# Designing a minibinder for a polymerase nucleotidyl transferase domain

The target is a polymerase nucleotidyl transferase domain-containing protein from Actinomycetota.

Target sequence, possibly one domain of the protein: MSFDHIDHAKLREICLRYGVAGLAVFGSVARNEDTPSSDIDLIYELSPGVELGWEIEDLAHELAEFFGRPVDLVSKRALHPLLREDVLTESKPVYAA

Starting minibinder, 88 residues: MTERDKRLIERFARLLFRIALFLVLSKNVTKETREFALYIVMDGIDIFVEWVIAPFKDVGIDVSEEDIRRVAEDVYKELREEAKKELN

This is the structural model for those sequences.
């Protein structure tokens, strides 16, 4: 999957509404080894003071519509501490506030 | 153990497995990182249990280490089979 043709303005609009400060792809999509049926694995970081409860499901749905494929959202804070830096280094940023 | 607790264990087990698998398959990680991630994928139940046992207690989830291990083992077995199917 290539990110060369995504609508960055639309992605920013979605992220701002939910208070997302950063979004990065990992998994098979980040390695360019995905199939058309692969979910998109996304790591998100929220702006200071922002919390998402059930809204995380709405965010995942909007991002899935935006990318045209199902997404799995993982909070940066939910990464195992011993793996976090390596995962972030290998992930591909797609949005930053 | 409640069904809700079981689902929470499964969710975090899947998360750790997928993150570790991503690092195993990544081209730009050190040998040490890849070996640790591979250990998590193949035998990583102890790493998972150690990671979640204290946080689960802190939020009032009262599950034994043995229950956590049992649920995670079932998840990892399934995920390893899926990983073989997805990889050439």
């Amino acid at each position: 999957m290539s990110f060369d043709h995504i609508d960055h303005a639309k992605l920013r609009e979605i992220c701002l509404r939910y208070g997302v400060a950063g979004l990065a792809v990992f998994g098979s999509v980040a390695r360019n080894e995905d199939t058309p049926s692969s979910d998109i694995d996304l790591i998100y970081e929220l702006s200071p003071g922002v919390e998402l409860g059930w809204e995380i499901e709405d965010l995942a749905h909007e991002l899935a519509e935006f990318f045209g494929r199902p997404v799995d959202l993982v909070s940066k804070r939910a990464l195992h501490p011993l793996l976090r830096e390596d995962v972030l280094t290998e992930s591909k940023p797609v949005y930053a506030a | 153990m409640t069904e809700r607790d079981k689902r929470l264990i499964e969710r975090f087990a899947r998360l750790l497995f997928r993150i570790a698998l991503f690092l195993v398959l990544s081209k730009n990680v050190t040998k040490e990182t890849r070996e640790f991630a591979l250990y998590i994928v193949m035998d990583g139940i102890d790493i998972f249990v150690e990671w979640v046992i204290a946080p689960f207690k802190d939020v009032g989830i009262d599950v034994s280490e043995e229950d956590i291990r049992r649920v995670a083992e079932d998840v990892y077995k399934e995920l390893r089979e899926e990983a073989k199917k997805e990889l050439n």

Nothing here has been measured in a laboratory: the structures and the effects on binding are all computed predictions.

## 1. Candidate L25K

What does L25K do to binding? It is predicted to strengthen it.

In the binder's first helix, L25 rests against target R31, whereas the lysine finds no lasting partner. The binder shifts, bringing its R4 against target W54, its L8 against target E57 and its R11 into a hydrogen bond with the backbone of target V71. Some contacts with target A78, L79 and H80 disappear. The benefit may come from this repositioning. L25K is carried forward in the running best.

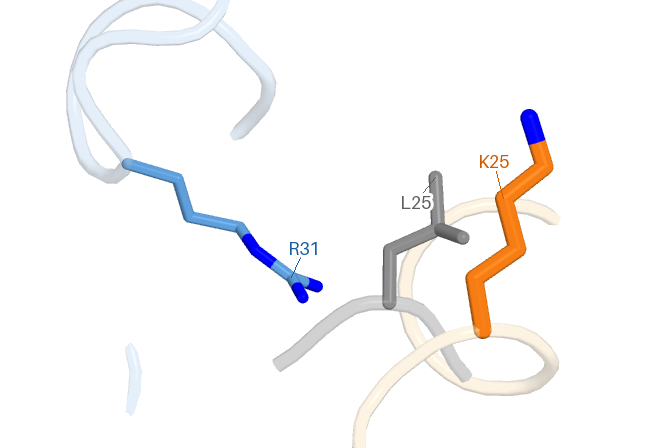
L25K beside target R31, with the old side chain in gray, the new one in orange and the target residue in blue. Dashes in these pictures mark polar contacts in a single prediction; only those that persist from model to model count as bonds in the text.

## 2. Candidate R4K

Is binding to the target worse or better with R4K? Neither; predicted binding is about the same.

Binder R4, early in the first helix, lies against target W54 and E57. Lysine keeps only the W54 contact, but another long, positive side chain seems an adequate substitute. The running best keeps R4.

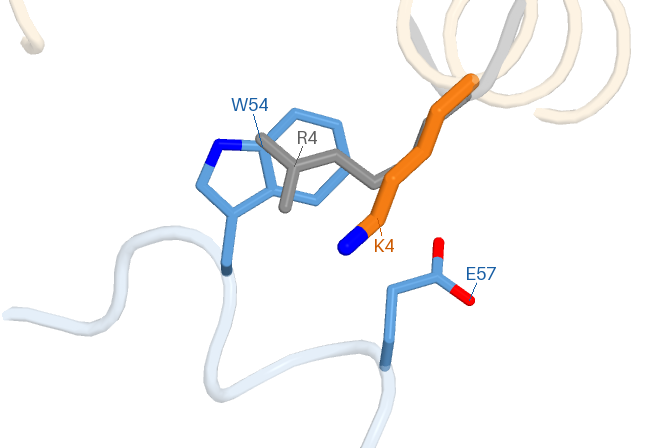
R4K with target W54 and E57.

## 3. Candidate I47L

If the binder carried I47L, would its binding get stronger? No, it is predicted to weaken greatly.

In the third helix, binder I47 only grazes target H80, and leucine meets it more fully. However, binder R11 loses its hydrogen bond to target V71 and its salt bridge to target D72. Moving the side chain's branch point may disturb how the helices sit, though the local contact does not explain the loss. I47 stays.

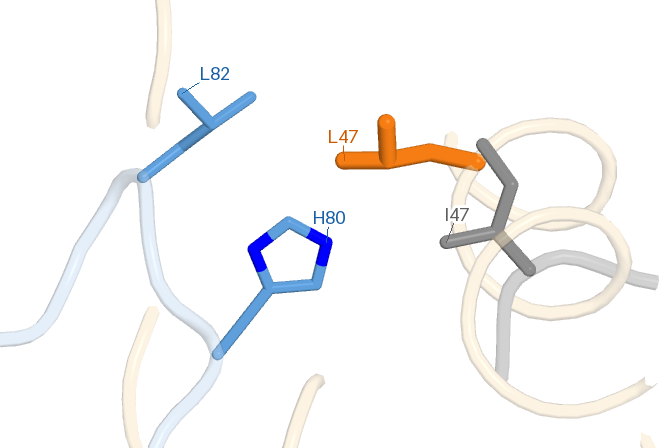
I47L with target H80 and L82.

## 4. Candidate T33Y

What does T33Y do to binding? It sharply weakens predicted binding.

Binder T33, in the second helix, nestles against target D86 and hydrogen-bonds to it. With tyrosine, the binder cannot be placed reliably, so its contacts are unknown. Both residues carry a hydroxyl, but tyrosine holds it beyond a bulky ring that probably cannot fit the same space. T33 is retained.

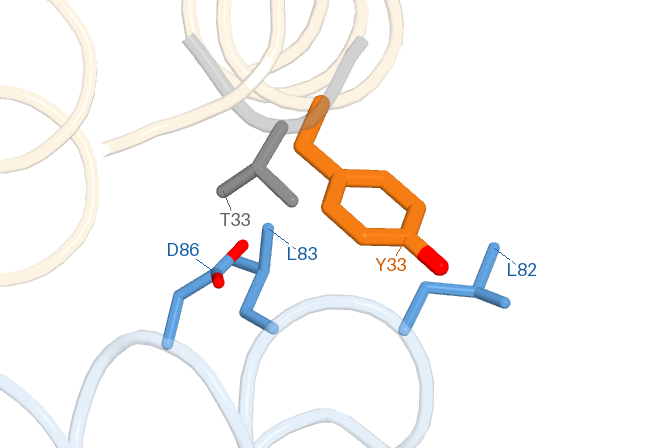
T33Y with target L82, L83 and D86.

## 5. Candidate L15S

Is binding worse or better with L15S? Worse, according to the prediction.

From the first helix, binder L15 reaches target F26, D41, D72, L73 and V74. The small, polar serine touches only V74. The binder also shifts, separating its R4 from target W54 and its L8 from target E57. Leucine's nonpolar bulk appears to help seat this helix, and the running best keeps it.

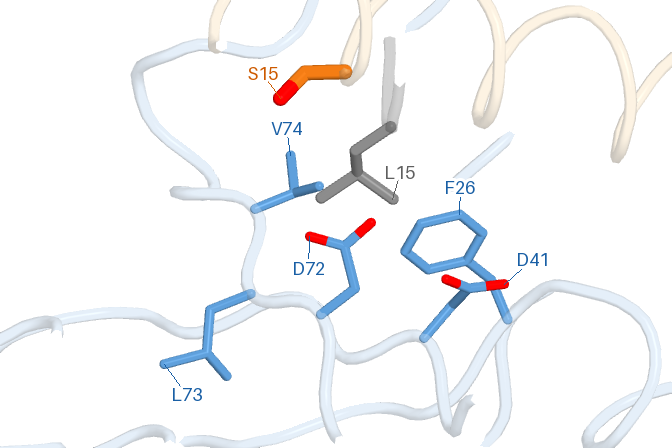
L15S with target F26, D41, D72, L73 and V74.

## 6. Candidate F22D

If the binder carried F22D, would it bind more strongly? No, it is expected to bind far more weakly.

Binder F22, in the first helix, lays its ring against target G27, R31 and E90. Aspartate instead touches target F26 and forms a salt bridge with R31, while binder R11 loses its bridge to target D72. The new charge pair apparently cannot replace a broad aromatic surface. F22 stays.

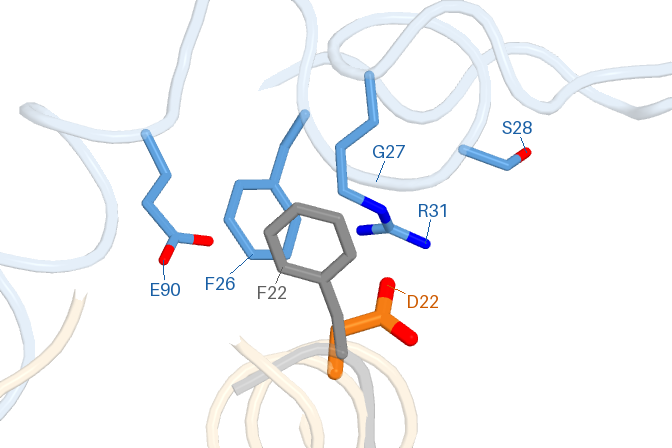
F22D with target F26, G27, S28, R31 and E90.

## 7. Candidate K25D

What does K25D do to binding? It weakens modelled binding by a wide margin.

Binder K25 has no stable target contact, and aspartate only brushes target R31 despite their opposite charges. The binder shifts, giving up contacts that its R4, L8 and R11 gain with L25K. Position 25 may therefore matter more for how the binder sits than for charge pairing with R31. The running best keeps K25.

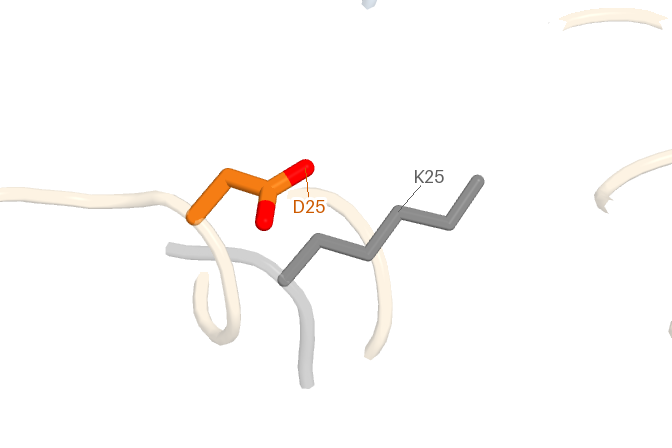
K25D, with no target residue near enough to be drawn.

## 8. Candidate F36V

Is binding to the target worse or better with F36V? Much worse, the model predicts.

Binder F36, in the second helix, spans target H80, L82 and L83. Valine keeps the leucines but loses H80, and binder R11 loses its hydrogen bond to target V71. Although hydrophobic, valine is probably too short to cover this patch. F36 remains.

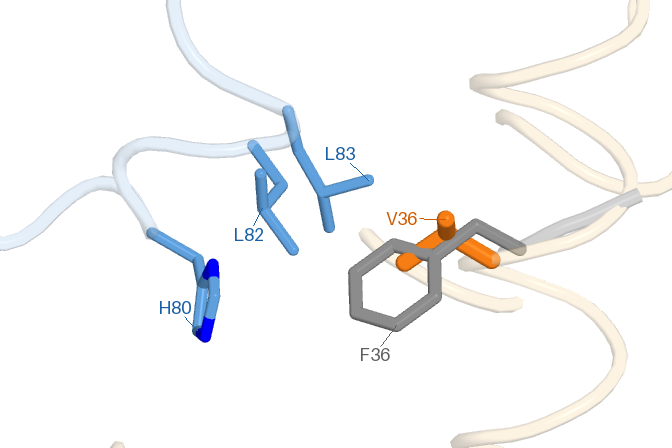
F36V with target H80, L82 and L83.

## 9. Candidate W51F

Would binding get stronger if the binder carried W51F? No, predicted binding would fall steeply.

In the third helix, binder W51 sits against target H80 and L83 and hydrogen-bonds to the backbone of target A78. Phenylalanine preserves the packing but lacks the ring NH that donates the bond. Binder F36 also loses touch with target H80. Tryptophan seems valuable for combining a large ring with a polar anchor, and it stays.

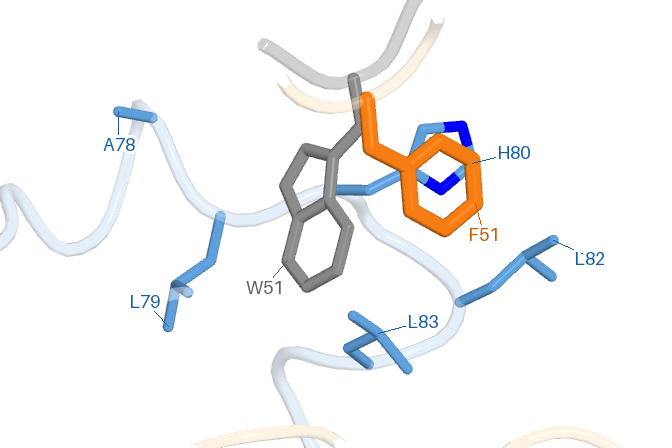
W51F with target A78, L79, H80, L82 and L83.

## 10. Candidate F12Y

What does F12Y do to binding? It is predicted to weaken it.

Binder F12, in the first helix, rests on target A78, which tyrosine scarcely reaches. The binder moves, and its R4, L8 and R11 lose contacts with target W54, E57 and V71, respectively. The added hydroxyl may be awkward to accommodate in a nonpolar spot. The running best keeps F12.

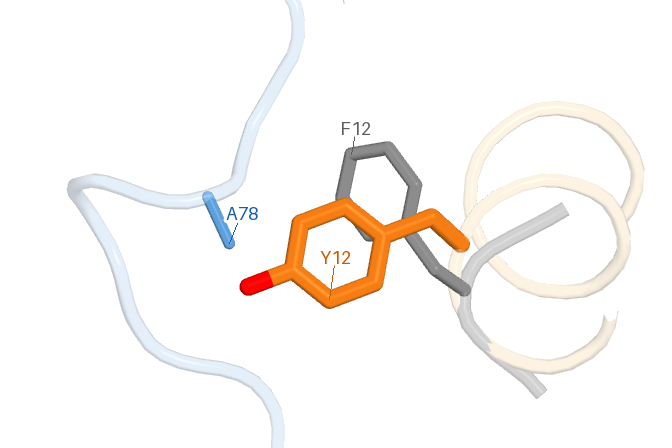
F12Y with target A78, the old binder overlaid on the new pose.

## 11. Candidate F36L

Is binding worse or better with F36L? Far worse, by the computed result.

Leucine at binder position 36 behaves like valine, holding target L82 and L83 but missing H80. Binder L8 and R11 also lose their contacts with target E57 and V71. The shared result suggests that this site needs the reach or flat face of the aromatic ring. F36 is kept.

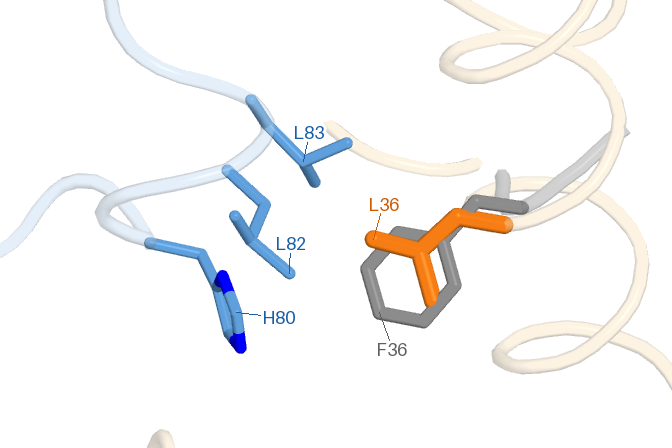
F36L with target H80, L82 and L83.

## 12. Candidate N28K

If the binder carried N28K, would its binding get stronger? Yes, it is predicted to get much stronger.

Binder N28, in the loop between the first two helices, only skims target E90. Lysine lies against that glutamate, and its length and positive charge plausibly suit the acidic partner, although no salt bridge appears. Elsewhere, binder F12 trades target A78 for I56, binder F22 gains target F26, and binder W51 gains target L79. N28K joins L25K in the running best.

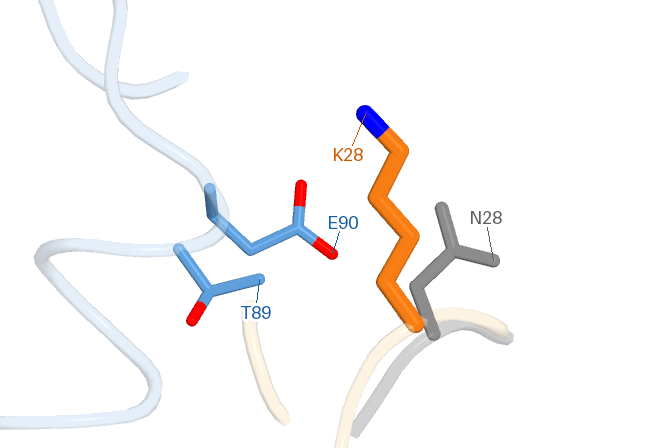
N28K with target T89 and E90.

## 13. Candidate F36V, with K28 present

What does F36V do to binding now? It again greatly weakens predicted binding.

As before, valine keeps target L82 and L83 but loses H80. The newly gained contacts of binder F12 with target I56 and binder W51 with target L79 also vanish. The altered loop evidently does not make the ring dispensable, so F36 stays.

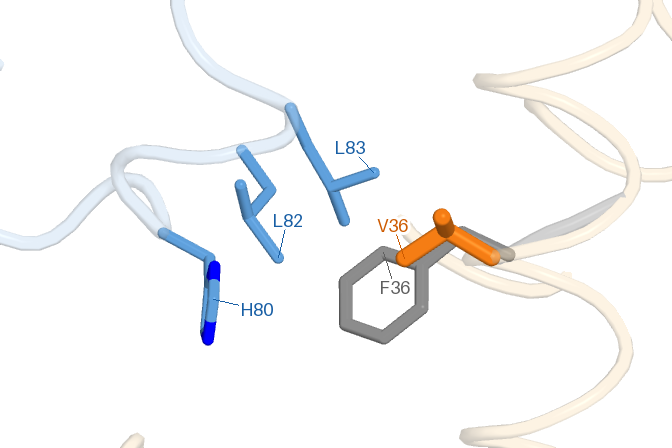
F36V beside target H80, L82 and L83.

## 14. Candidate K28D

Is binding to the target worse or better with K28D? Far worse, in the prediction.

Binder K28 lies against target E90. With aspartate, the model finds no trustworthy arrangement of the complex, leaving no contacts to compare. Repulsion from E90 is a reasonable inference, since it fits the order at this position: positive lysine, then neutral asparagine, then negative aspartate. K28 is retained.

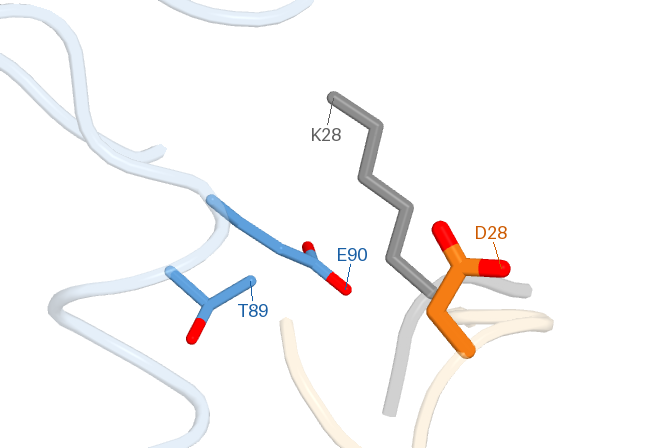
K28D with target T89 and E90.

## 15. Candidate P55V

Would the binder hold its target more strongly with P55V? Yes, stronger binding is expected.

Binder P55, in the third helix, touches target V74 and A78, while valine touches only A78. Elsewhere, binder T30 gains hydrogen bonds to target D86, and binder F22 reaches target S28. Proline lacks the backbone NH used in helical hydrogen bonding, so replacing it may let the helix settle and improve the wider fit. P55V enters the running best alongside L25K and N28K.

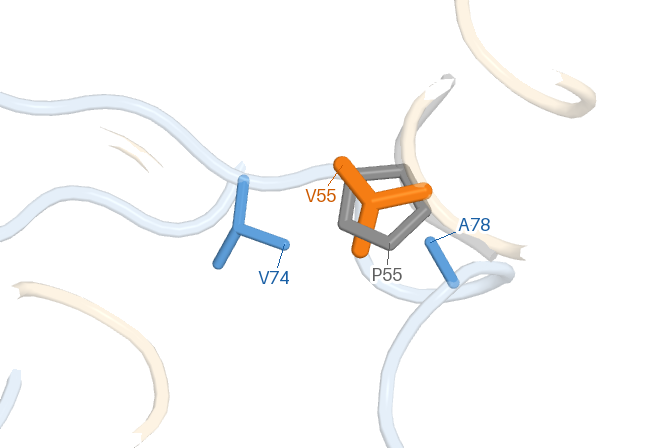
P55V with target V74 and A78.

## 16. Candidate D58E

What does D58E do to binding? Nothing notable; predicted binding holds steady.

Binder D58, in the third helix, contacts target R77 and A78, forms a salt bridge with R77 and hydrogen-bonds to target S75. The longer glutamate keeps all but the S75 bond, suggesting that this bond is dispensable while the charge pair and packing survive. The running best keeps D58.

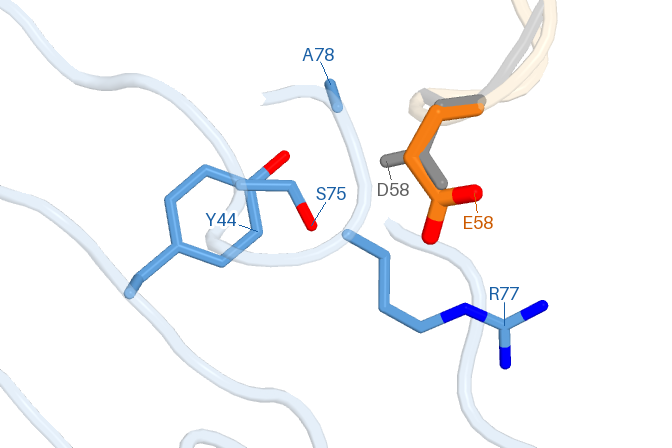
D58E with target Y44, S75, R77 and A78.

## 17. Candidate V29A

Is binding worse or better with V29A? Neither; it is essentially unchanged in the model.

Binder V29, in the loop after the first helix, touches target D86, and so does alanine. Nearby contacts rearrange, with binder L23 exchanging target F26 for D86. Valine's extra bulk seems to add little, but removing it brings no advantage, so V29 stays.

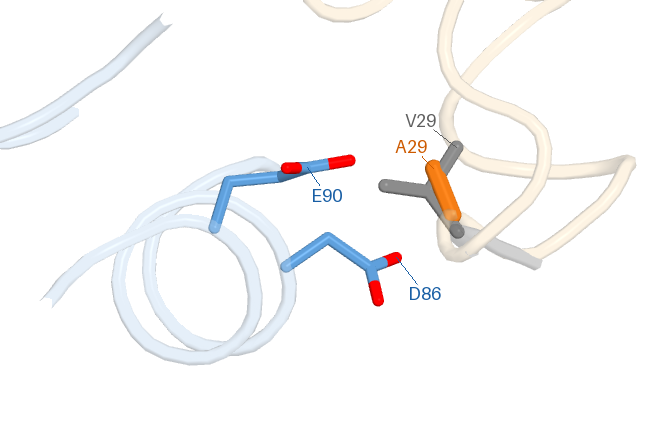
V29A with target D86 and E90.

## 18. Candidate L15R

If the binder carried L15R, would its binding get stronger? No, it is predicted to become much weaker.

Binder L15 fits against target D41, D72, L73 and V74. Arginine still touches D72 and V74, adding a salt bridge to D72 and a hydrogen bond to the L73 backbone. Yet binder R11 loses its bonds to target V71 and D72 and pairs with target E57, which loses its bridge to binder R4. The new arginine seems to displace existing partners while sacrificing leucine's fit. L15 stays.

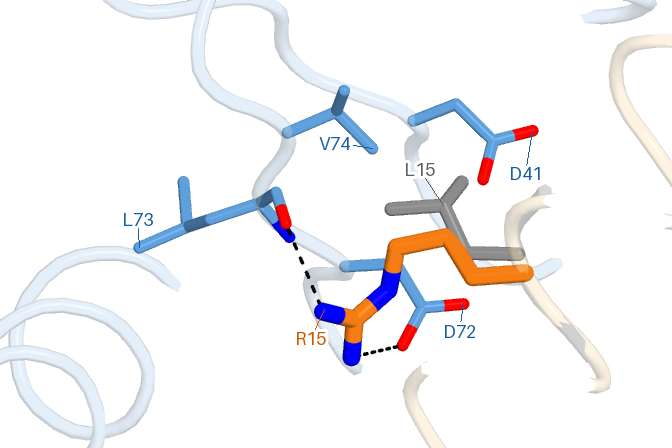
L15R with target D41, D72, L73 and V74.

## The overall best design

The best design carries L25K, N28K and P55V. It is predicted to bind far better than the starting design, and its interface is modelled with confidence.

Final sequence: MTERDKRLIERFARLLFRIALFLVKSKKVTKETREFALYIVMDGIDIFVEWVIAVFKDVGIDVSEEDIRRVAEDVYKELREEAKKELN

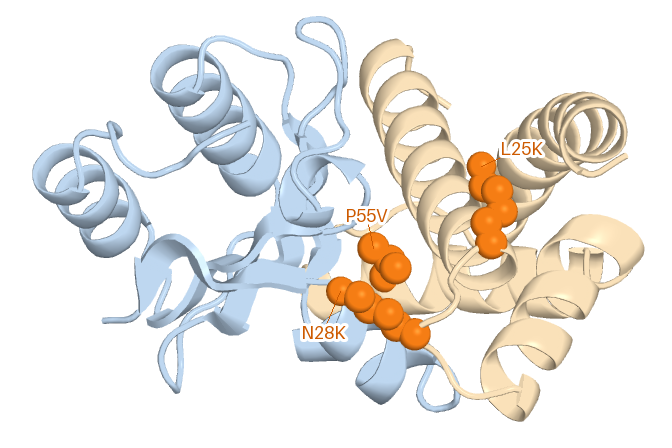
The final complex, with the target in pale blue, the binder in pale orange and the side chains changed by L25K, N28K and P55V as orange spheres.

## What this target wants from a binder

The predictions favor well-fitted nonpolar side chains along the binder's first helix: leucine at 15 against target L73 and V74, phenylalanine at 22 against target F26 and R31, and phenylalanine at 12 near target I56. Around target H80 and L83, they favor the binder's aromatic F36 and W51, the latter also bonding to the backbone of target A78. Binder position 47 prefers isoleucine to leucine.

Among the binder's polar positions, the predictions favor a compact hydrogen-bonding threonine at 33 for target D86 and a lysine at 28 beside target E90. Either acidic residue at 58 suits target R77. Binder K25 and V55 appear to help indirectly, while binder positions 4 and 29 tolerate conservative mutations.

The predictions argue against aspartate at binder positions 22, 25 and 28, tyrosine at 12 and 33, serine or arginine at 15, and smaller side chains at 36 and 51. They also suggest preserving the bonds from binder R11 to target V71 and D72, which break in many of the poorer candidates. A new salt bridge is best judged together with the contacts it displaces.